Designing a minibinder against a xylanase

A site rich in aromatic rings, interspersed with charged and polar groups, poses a double problem: a binder must cover the rings while replacing the hydrogen bonds that polar groups lose when water leaves. Here the site belongs to a eukaryotic endo-1,4-beta-xylanase, an enzyme that cleaves xylan, and the binder has 63 residues.

Target: MVGFTPVALAALAATGALAFPAGNATELEKRQTTPNSEGWHDGYYYSWWSDGGAQATYTNLEGGTYEISWGDGGNLVGGKGWNPGLNARAIHFEGVYQPNGNSYLAVYGWTRNPLVEYYIVENFGTYDPSSGATDLGTVECDGSIYRLGKTTRVNAPSIDGTQTFDQYWSVRQDKRTSGTVQTGCHFDAWARAGLNVNGDHYYQIVATEGYFSSGYARITVADVG

Starting binder and first lead: QFSDEEREKLREMMEYFRRRNNGGDDDADEEMEELMEEMLEESDDGISFDEVIWLFIQRFRRR

The two are predicted to dock like this:
């Protein structure tokens, strides 16, 4: 396993668009979106999802590193981390984050019972998503103020198919591309605001999301707790 | 007020969602048109282009 991971090779094999006619392989590769998948790579859990509306590539790199390049349109979310998540984990992240338009760099995850999609947003493109959410106040975590919010999605895609579920938001007001996130600070704040944080964790990743935008990210994550 | 470029991008977004509905949800298409009309009217009141995009992705995205 050292120096080779099945998930990394699977991601390179997913670029197996190289098996297309030789004369057009590079152009088809550049235009093809990496197929959706999730699993383990080099000791980290990853999730990659795209709606197919934009050309987007996701690549698992060594350790806790991933890379995404995406073009205009559509929606995509991808990154590396852990499964299951924890209410309290010390997550270090660092790298390159270069959105052009709507995007998040976030600790992103899901729970079940209740079904919740949550975001601890460390950086974003042009729109702060807490501005559109139900205002739940603020919290200070890891040297910055975060705006807390809740939204509800109705008959929307989830880890359990089409469902109605809440989204929890904590949005850092001082954008950064590296640092340590004490997730417990945010989960405790959501609980104090009356949100149910006792769900069963599925994955918890440091994700790059884009929607109707373009960009590039290469992010390295680690549990430092 | 949204610029000509911004209005064109909004039209592209609307078409993107229509294609994903594939004619199977006329009520959703009508709701999208009504919301877009409202957002274009409210652009004088400070709703931003990016907020409109966010509202549409939150409300109409399907997998």
């Amino acid at each position: 396993m050292v120096g080779f991971t099945p998930v990394a090779l699977a991601a390179l094999a997913a670029t197996g668009a190289l098996a297309f006619p030789a004369g057009n392989a590079t152009e088809l590769e550049k235009r093809q979106t990496t197929p959706n998948s999730e699993g383990w790579h080099d000791g980290y859990y990853y999730s990659w999802w795209s709606d197919g509306g934009a050309q987007a590539t996701y690549t698992n790199l060594e350790g806790g590193t991933y890379e995404i390049s995406w073009g205009d349109g559509g929606n995509l979310v991808g990154g590396k981390g852990w499964n299951p998540g924890l209410n309290a984990r010390a997550i270090h992240f660092e790298g390159v984050y270069q959105p052009n338009g709507n995007s998040y760099l976030a600790v992103y995850g899901w729970t079940r019972n209740p079904l919740v999609e949550y975001y601890i947003v460390e950086n974003f493109g042009t729109y702060d998503p807490s501005s559109g959410a139900t205002d739940l106040g603020t919290v200070e975590c890891d040297g910055s103020i975060y705006r807390l919010g809740k939204t509800t999605r109705v008959n929307a895609p989830s880890i359990d198919g089409t469902q109605t579920f809440d989204q929890y938001w904590s949005v850092r007001q001082d954008k950064r591309t590296s640092g340590t996130v004490q997730t417990g600070c945010h989960f405790d704040a959501w609980a104090r605001a009356g949100l149910n944080v006792n769900g069963d964790h599925y994955y918890q990743i440091v994700a790059t999301e884009g929607y109707f935008s373009s960009g590039y990210a290469r992010i390295t994550v680690a549990d430092v707790g | 007020q949204f610029s000509d470029e911004e209005r064109e991008k909004l039209r592209e977004m609307m078409e993107y969602f229509r294609r994903r509905n594939n004619g199977g949800d006329d009520d959703a298409d009508e709701e999208m048109e009504e919301l877009m009309e409202e957002m274009l009217e409210e652009s004088d009141d400070g709703i931003s282009f990016d907020e409109v995009i966010w509202l549409f992705i939150q409300r109409f995205r399907r997998r």

All structures and binding outcomes here are computed predictions, not measurements. Replacements are always in the binder, and the residues they contact are the target's.

Step 1. The replacements are I57->V, Q58->N, R61->K and R62->T. Binder I57 rests on N75, Y211 and F212, Q58 hydrogen-bonds to Q167, R61 contacts W49, N75, R153 and E209, and R62 grazes P157. Together they likely make a tighter binder, which becomes the current lead. V57 keeps both aromatic partners, N58 keeps Q167, and K61 retains the E209 salt bridge while adding a hydrogen bond to Y119. Lysine's compact charged tip may fit better here, though no replacement is tested alone.

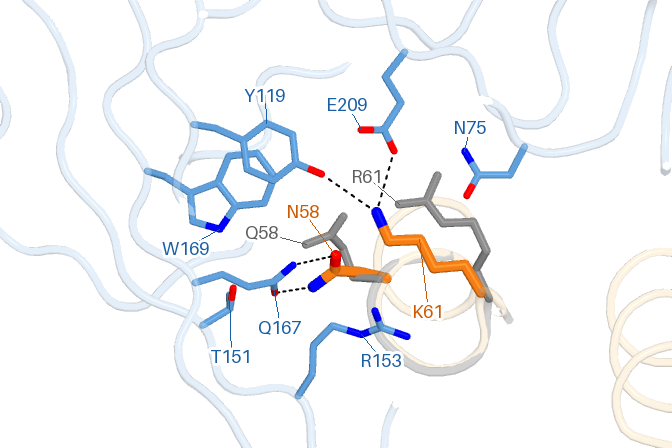
R61->K and Q58->N near target Y119, Q167 and E209, with old side chains gray, new ones orange and target residues blue. Only one of the repeated predictions is pictured each time, with dashes for its possible hydrogen bonds; the discussion ignores those that don't recur across predictions.

Step 2. Next come R19->I, I53->F, W54->V and V57->Y. Binder R19 has no lasting contact, I53 and V57 lie against Y211, and W54 hydrogen-bonds to Y104 amid Y127, P129 and W169. Predicted binding is greatly reduced, and no reliable bound arrangement emerges. Valine cannot replace tryptophan's broad ring, and the new aromatics may crowd Y211.

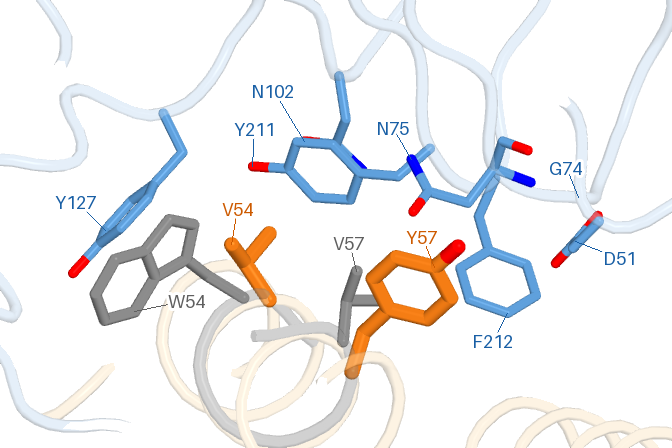
W54->V and V57->Y with target Y127, Y211 and F212.

Step 3. This variant carries K9->V, K61->S, T62->V and R63->Y. Binder K9 is uninvolved, K61 pairs with E209, T62 brushes the target, and R63 contacts W49 and Y203. Against the current lead, the set confers much weaker predicted binding. Y63 still covers W49, but the bonds to E209, Y119 and Y203 disappear. Serine is probably too short, and lacks the charge, to stand in for lysine.

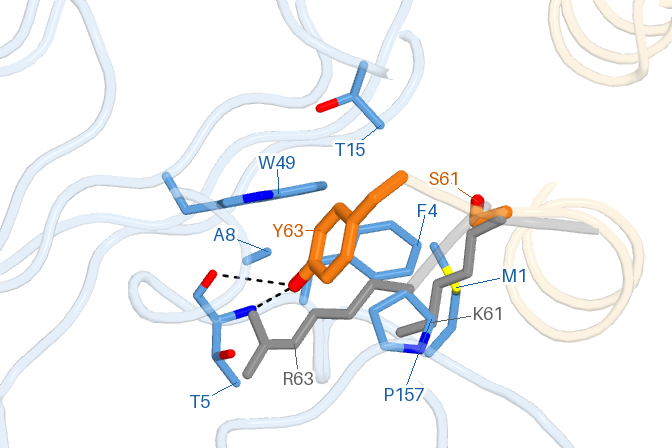
R63->Y and K61->S with target W49 and P157.

Step 4. We try Y16->H and R63->H. Binder Y16 hydrogen-bonds to D51 and lies on G53, G74 and F212, while R63 meets W49 and Y203. The variant's affinity is estimated to be higher than the current lead's, so both are kept. H16 retains D51 and F212 and adds a hydrogen bond to the G73 backbone; H63 stays on W49 and hydrogen-bonds to Y108. Histidine's small polar ring plausibly suits places needing both packing and hydrogen bonding.

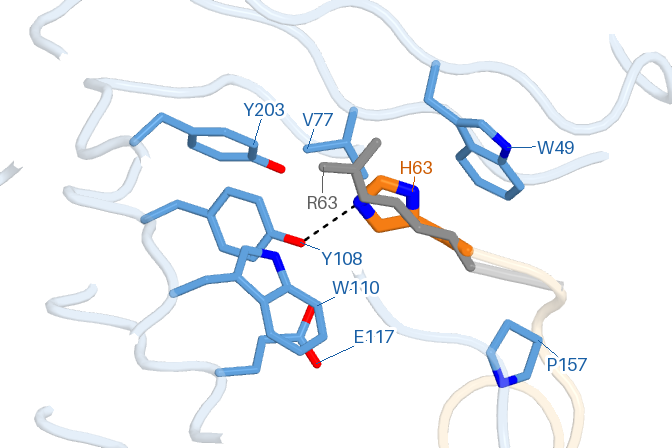
R63->H with target W49, Y108 and Y203.

Step 5. The pair is R20->N and W54->F. Binder R20 hydrogen-bonds to the backbone of D51 and G52, and W54 to Y104. Of the two designs, the better predicted binder is the current lead. N20 hardly reaches D51, while F54 keeps Y127, P129 and W169 but loses Y104, G132 and Y211. Phenylalanine's smaller ring and missing NH may explain the decline, although position 20 could contribute.

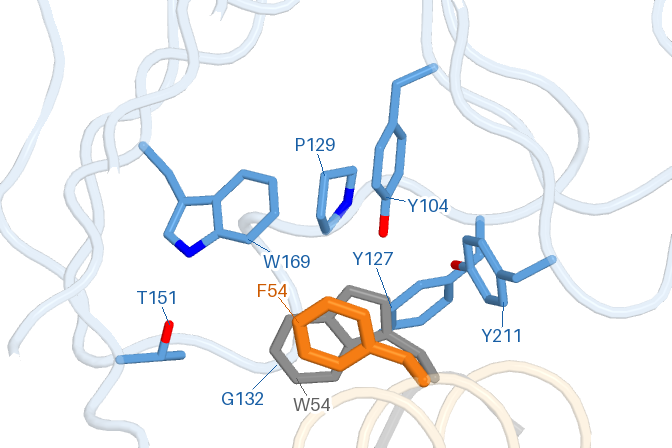
W54->F with target Y104, Y127, W169 and Y211.

Step 6. R20->H and H63->Y alter the binder's contacts with D51 and G52, and with W49 and Y108, respectively. They likely make a looser binder than the current lead. H20 keeps only D51, Y63 finds no stable partner, and binder K61 loses Y119. Tyrosine may be too large to take histidine's place.

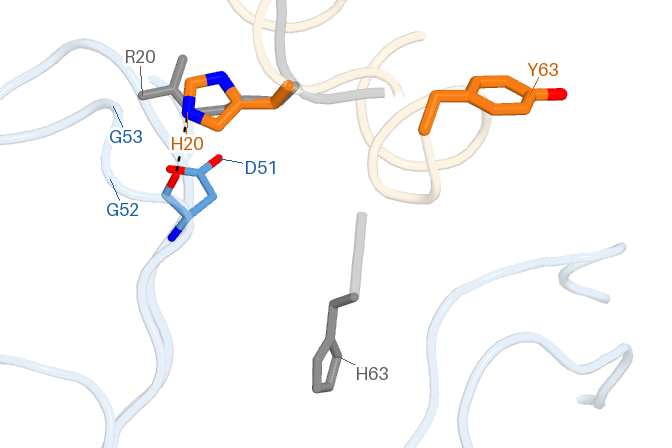
H63->Y and R20->H with target D51, G52 and G53.

Step 7. F60->I and T62->E change binder residues that only skim the target, at R153 and around W49 and D51, respectively. Following these replacements, computed binding is sharply reduced. The binder shifts: I60 meets T151, E62 makes no steady contact, and K61 loses Y119 and R153. Repulsion between E62 and target D51, or altered helix packing, could be responsible.

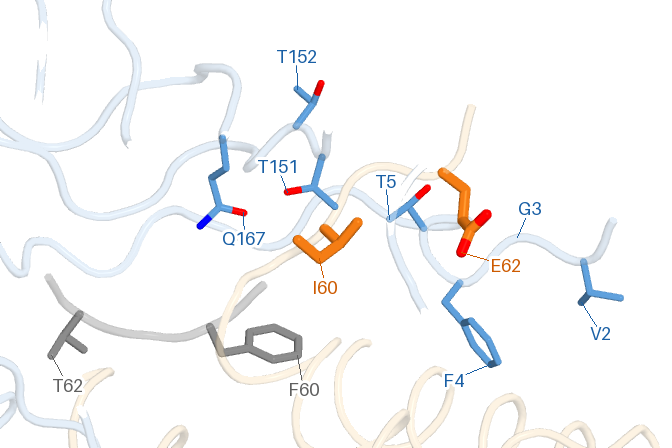
F60->I and T62->E with target T151, T152 and Q167.

Step 8. We make D50->Y, N58->Y, R59->Q and H63->S. Binder D50 contacts T126 and Y127, N58 bonds to Q167 and R153, R59 grazes V154, and H63 meets W49 and Y108. The set confers greatly diminished predicted binding relative to the current lead, with no dependable placement on the target. Tyrosine may overcrowd position 58, while serine offers W49 no ring.

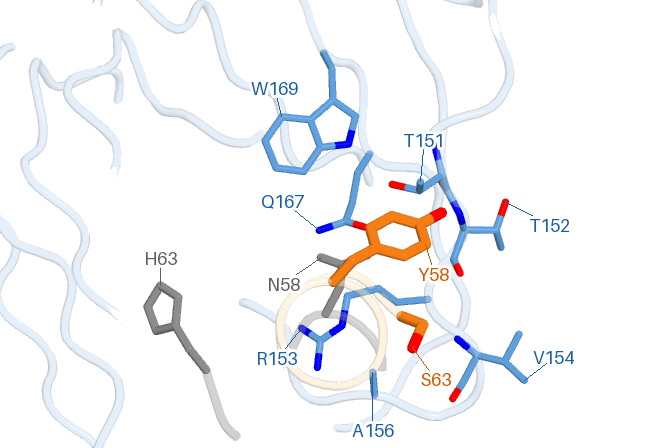
H63->S and N58->Y with target R153, Q167 and W169.

Step 9. The replacements are R11->E, F17->Y, M39->L and D50->S. Binder R11 and M39 lack steady contacts, F17 rests on F212, and D50 hydrogen-bonds to T126 beside Y127. Estimated affinity is higher than the current lead's, and all four carry forward. Y17 keeps F212; S50 gives up T126 but stays on Y127, which now hydrogen-bonds to binder E51. Removing a neighboring negative charge may help E51 settle, but the credit cannot be assigned.

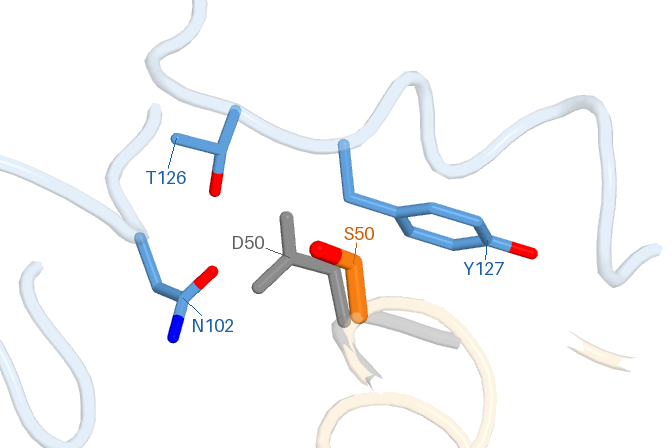
D50->S with target N102, T126 and Y127.

Step 10. E51->Q and K61->L replace the binder's partners for Y127 and for Y119 and E209, respectively. Of the two designs, the current lead is by far the better predicted binder. The variant has no convincing bound position. Leucine can form neither lysine's salt bridge nor its side-chain hydrogen bond, a likely cost, and neutralizing E51 may add to it.

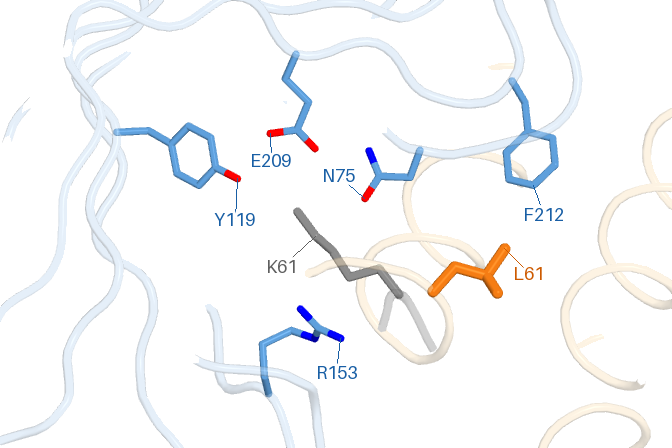
K61->L with target Y119, R153 and E209.

Step 11. R18->K and R59->K affect a binder residue without steady contacts and one that brushes R153 and V154. They likely make the binder neither tighter nor looser, so the current lead stays. K59 gains a backbone hydrogen bond to R153, to no evident benefit. Both replacements conserve charge, which probably explains the tolerance.

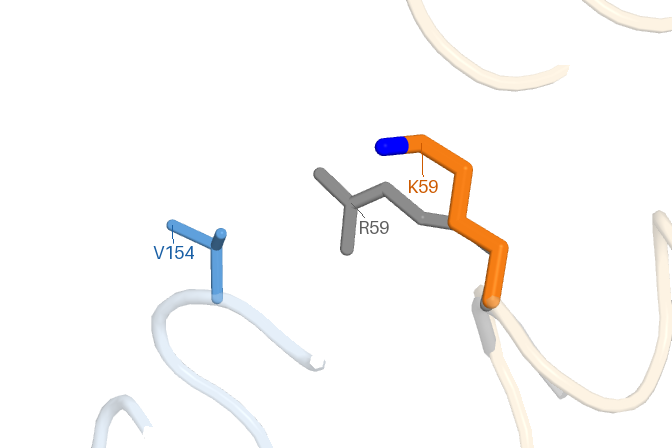
R59->K with target V154.

Step 12. E5->A and E8->A lie in the binder's first helix, where neither glutamate engages the target. Predicted binding is essentially unaltered, and neither is adopted. The alanines make no contacts either, so these charges appear dispensable.

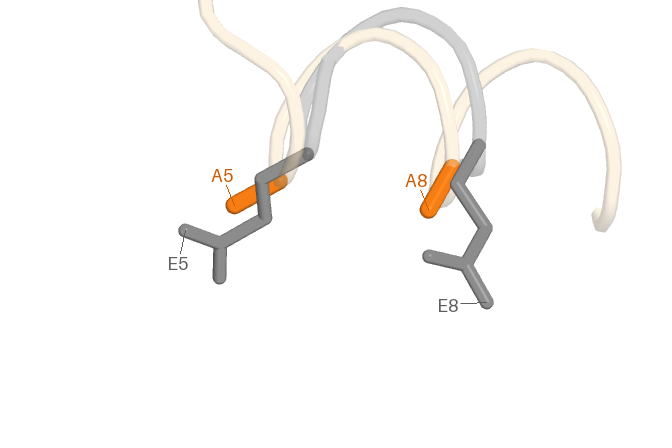
E5->A and E8->A, with no target residue near enough to draw.

Step 13. This variant combines H16->F, R20->Y, K61->R and H63->T. Binder H16 bonds to D51 and G73, R20 to D51 and G52, K61 to Y119 and E209, and H63 to Y108. Judged against the current lead, they confer much poorer predicted binding. R61 preserves the salt bridge but trades Y119 for N75, and the other three lose their hydrogen bonds. Keeping the charge at 61 is apparently not enough.

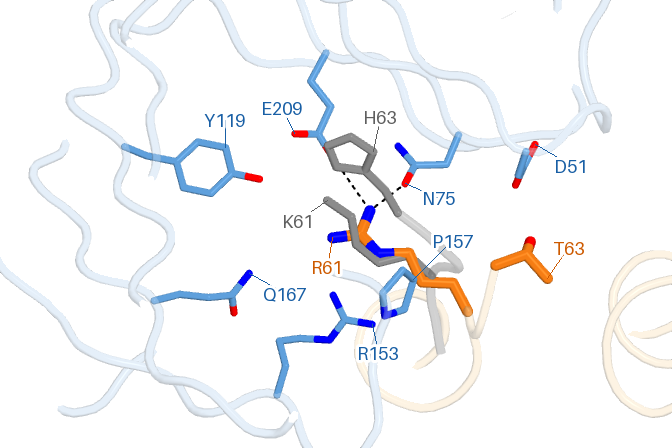
K61->R and H63->T with target N75, Y119 and E209.

Step 14. We try R20->L and S43->M. Binder R20 bonds to the D51 and G52 backbone, while S43 has no steady partner. Estimated affinity is close to that of the current lead, which is retained. L20 packs against D51, M43 stays uninvolved, and binder H16 loses its G73 bond. Those hydrogen bonds thus seem replaceable, which points toward the accompanying replacements in steps 5 and 6.

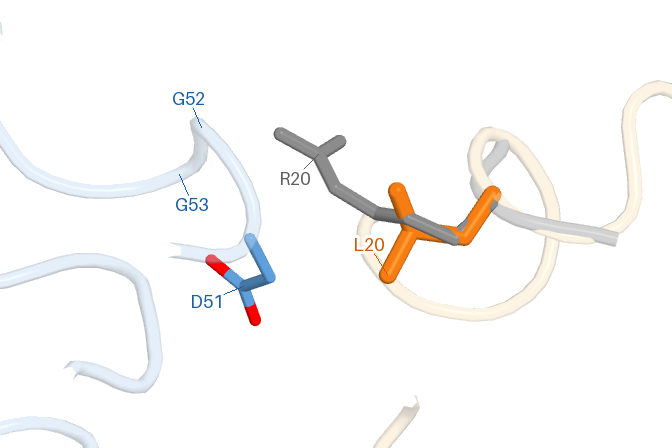
R20->L with target D51, G52 and G53.

Step 15. The set is Y17->S, W54->R, V57->P and F60->V. Binder Y17 and V57 cover F212, W54 sits among Y104, Y127 and W169, and F60 grazes R153. Of the two designs, the current lead is predicted to bind far better. No trustworthy complex results, plausibly because aromatic packing is stripped away and proline disrupts the third helix.

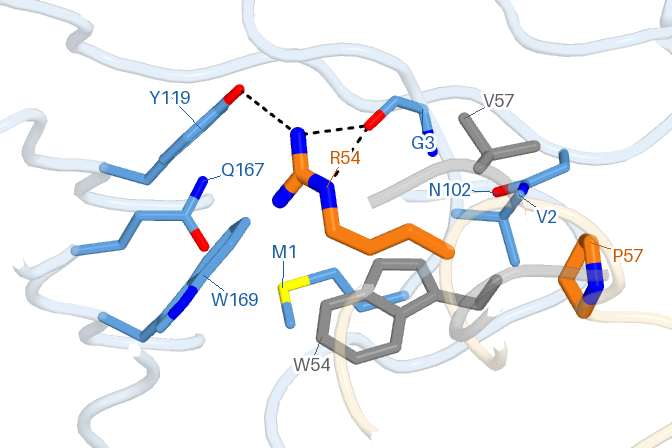
W54->R and V57->P with target Y119, Q167 and W169.

Step 16. H16->K, R20->E, W54->Q and K61->W replace the binder's partners for D51, the D51–G52 backbone, Y104 and E209, respectively. They likely make a far looser binder than the current lead. The variant cannot be placed with confidence. Glutamine lacks tryptophan's surface, W61 cannot pair with E209, and E20 may repel D51.

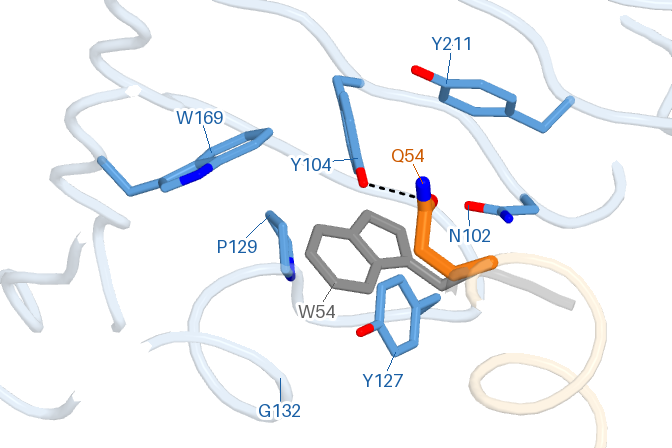
W54->Q with target Y104, Y127, W169 and Y211.

The best design comes from step 9 and combines the replacements of steps 1, 4 and 9. Its modelled interface is confident, and it is predicted to bind far better than the starting binder.

Final binder: QFSDEEREKLEEMMEHYRRRNNGGDDDADEEMEELMEELLEESDDGISFSEVIWLFVNRFKTH

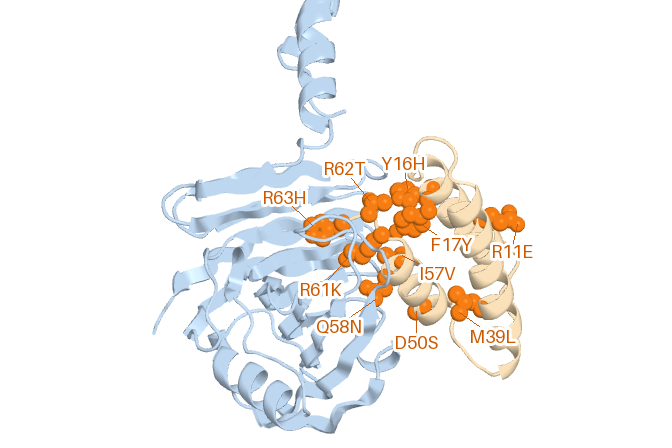
The final complex, with target pale blue, binder pale orange and side chains that differ from the start as orange spheres.

What does this target want? Since replacements came in groups, individual preferences remain inferences. The predictions favor tryptophan at binder position 54, for packing among aromatic rings and bonding to Y104, and lysine at 61, to reach E209 and Y119. They favor histidines at 16 and 63, where a ring packs on F212 or W49 while hydrogen-bonding nearby. Binder M13, Y17, I53 and V57 supply nonpolar cover for F212 and Y211; S50 and E51 suit Y127, and N58 supplies an amide for Q167. Position 20 accepts arginine or leucine, and positions 5, 8, 18 and 59 tolerate the changes tried. The predictions argue against smaller or ringless residues at 54, uncharged ones at 61, tyrosine at 63, and proline or added bulk on the third helix's binding face.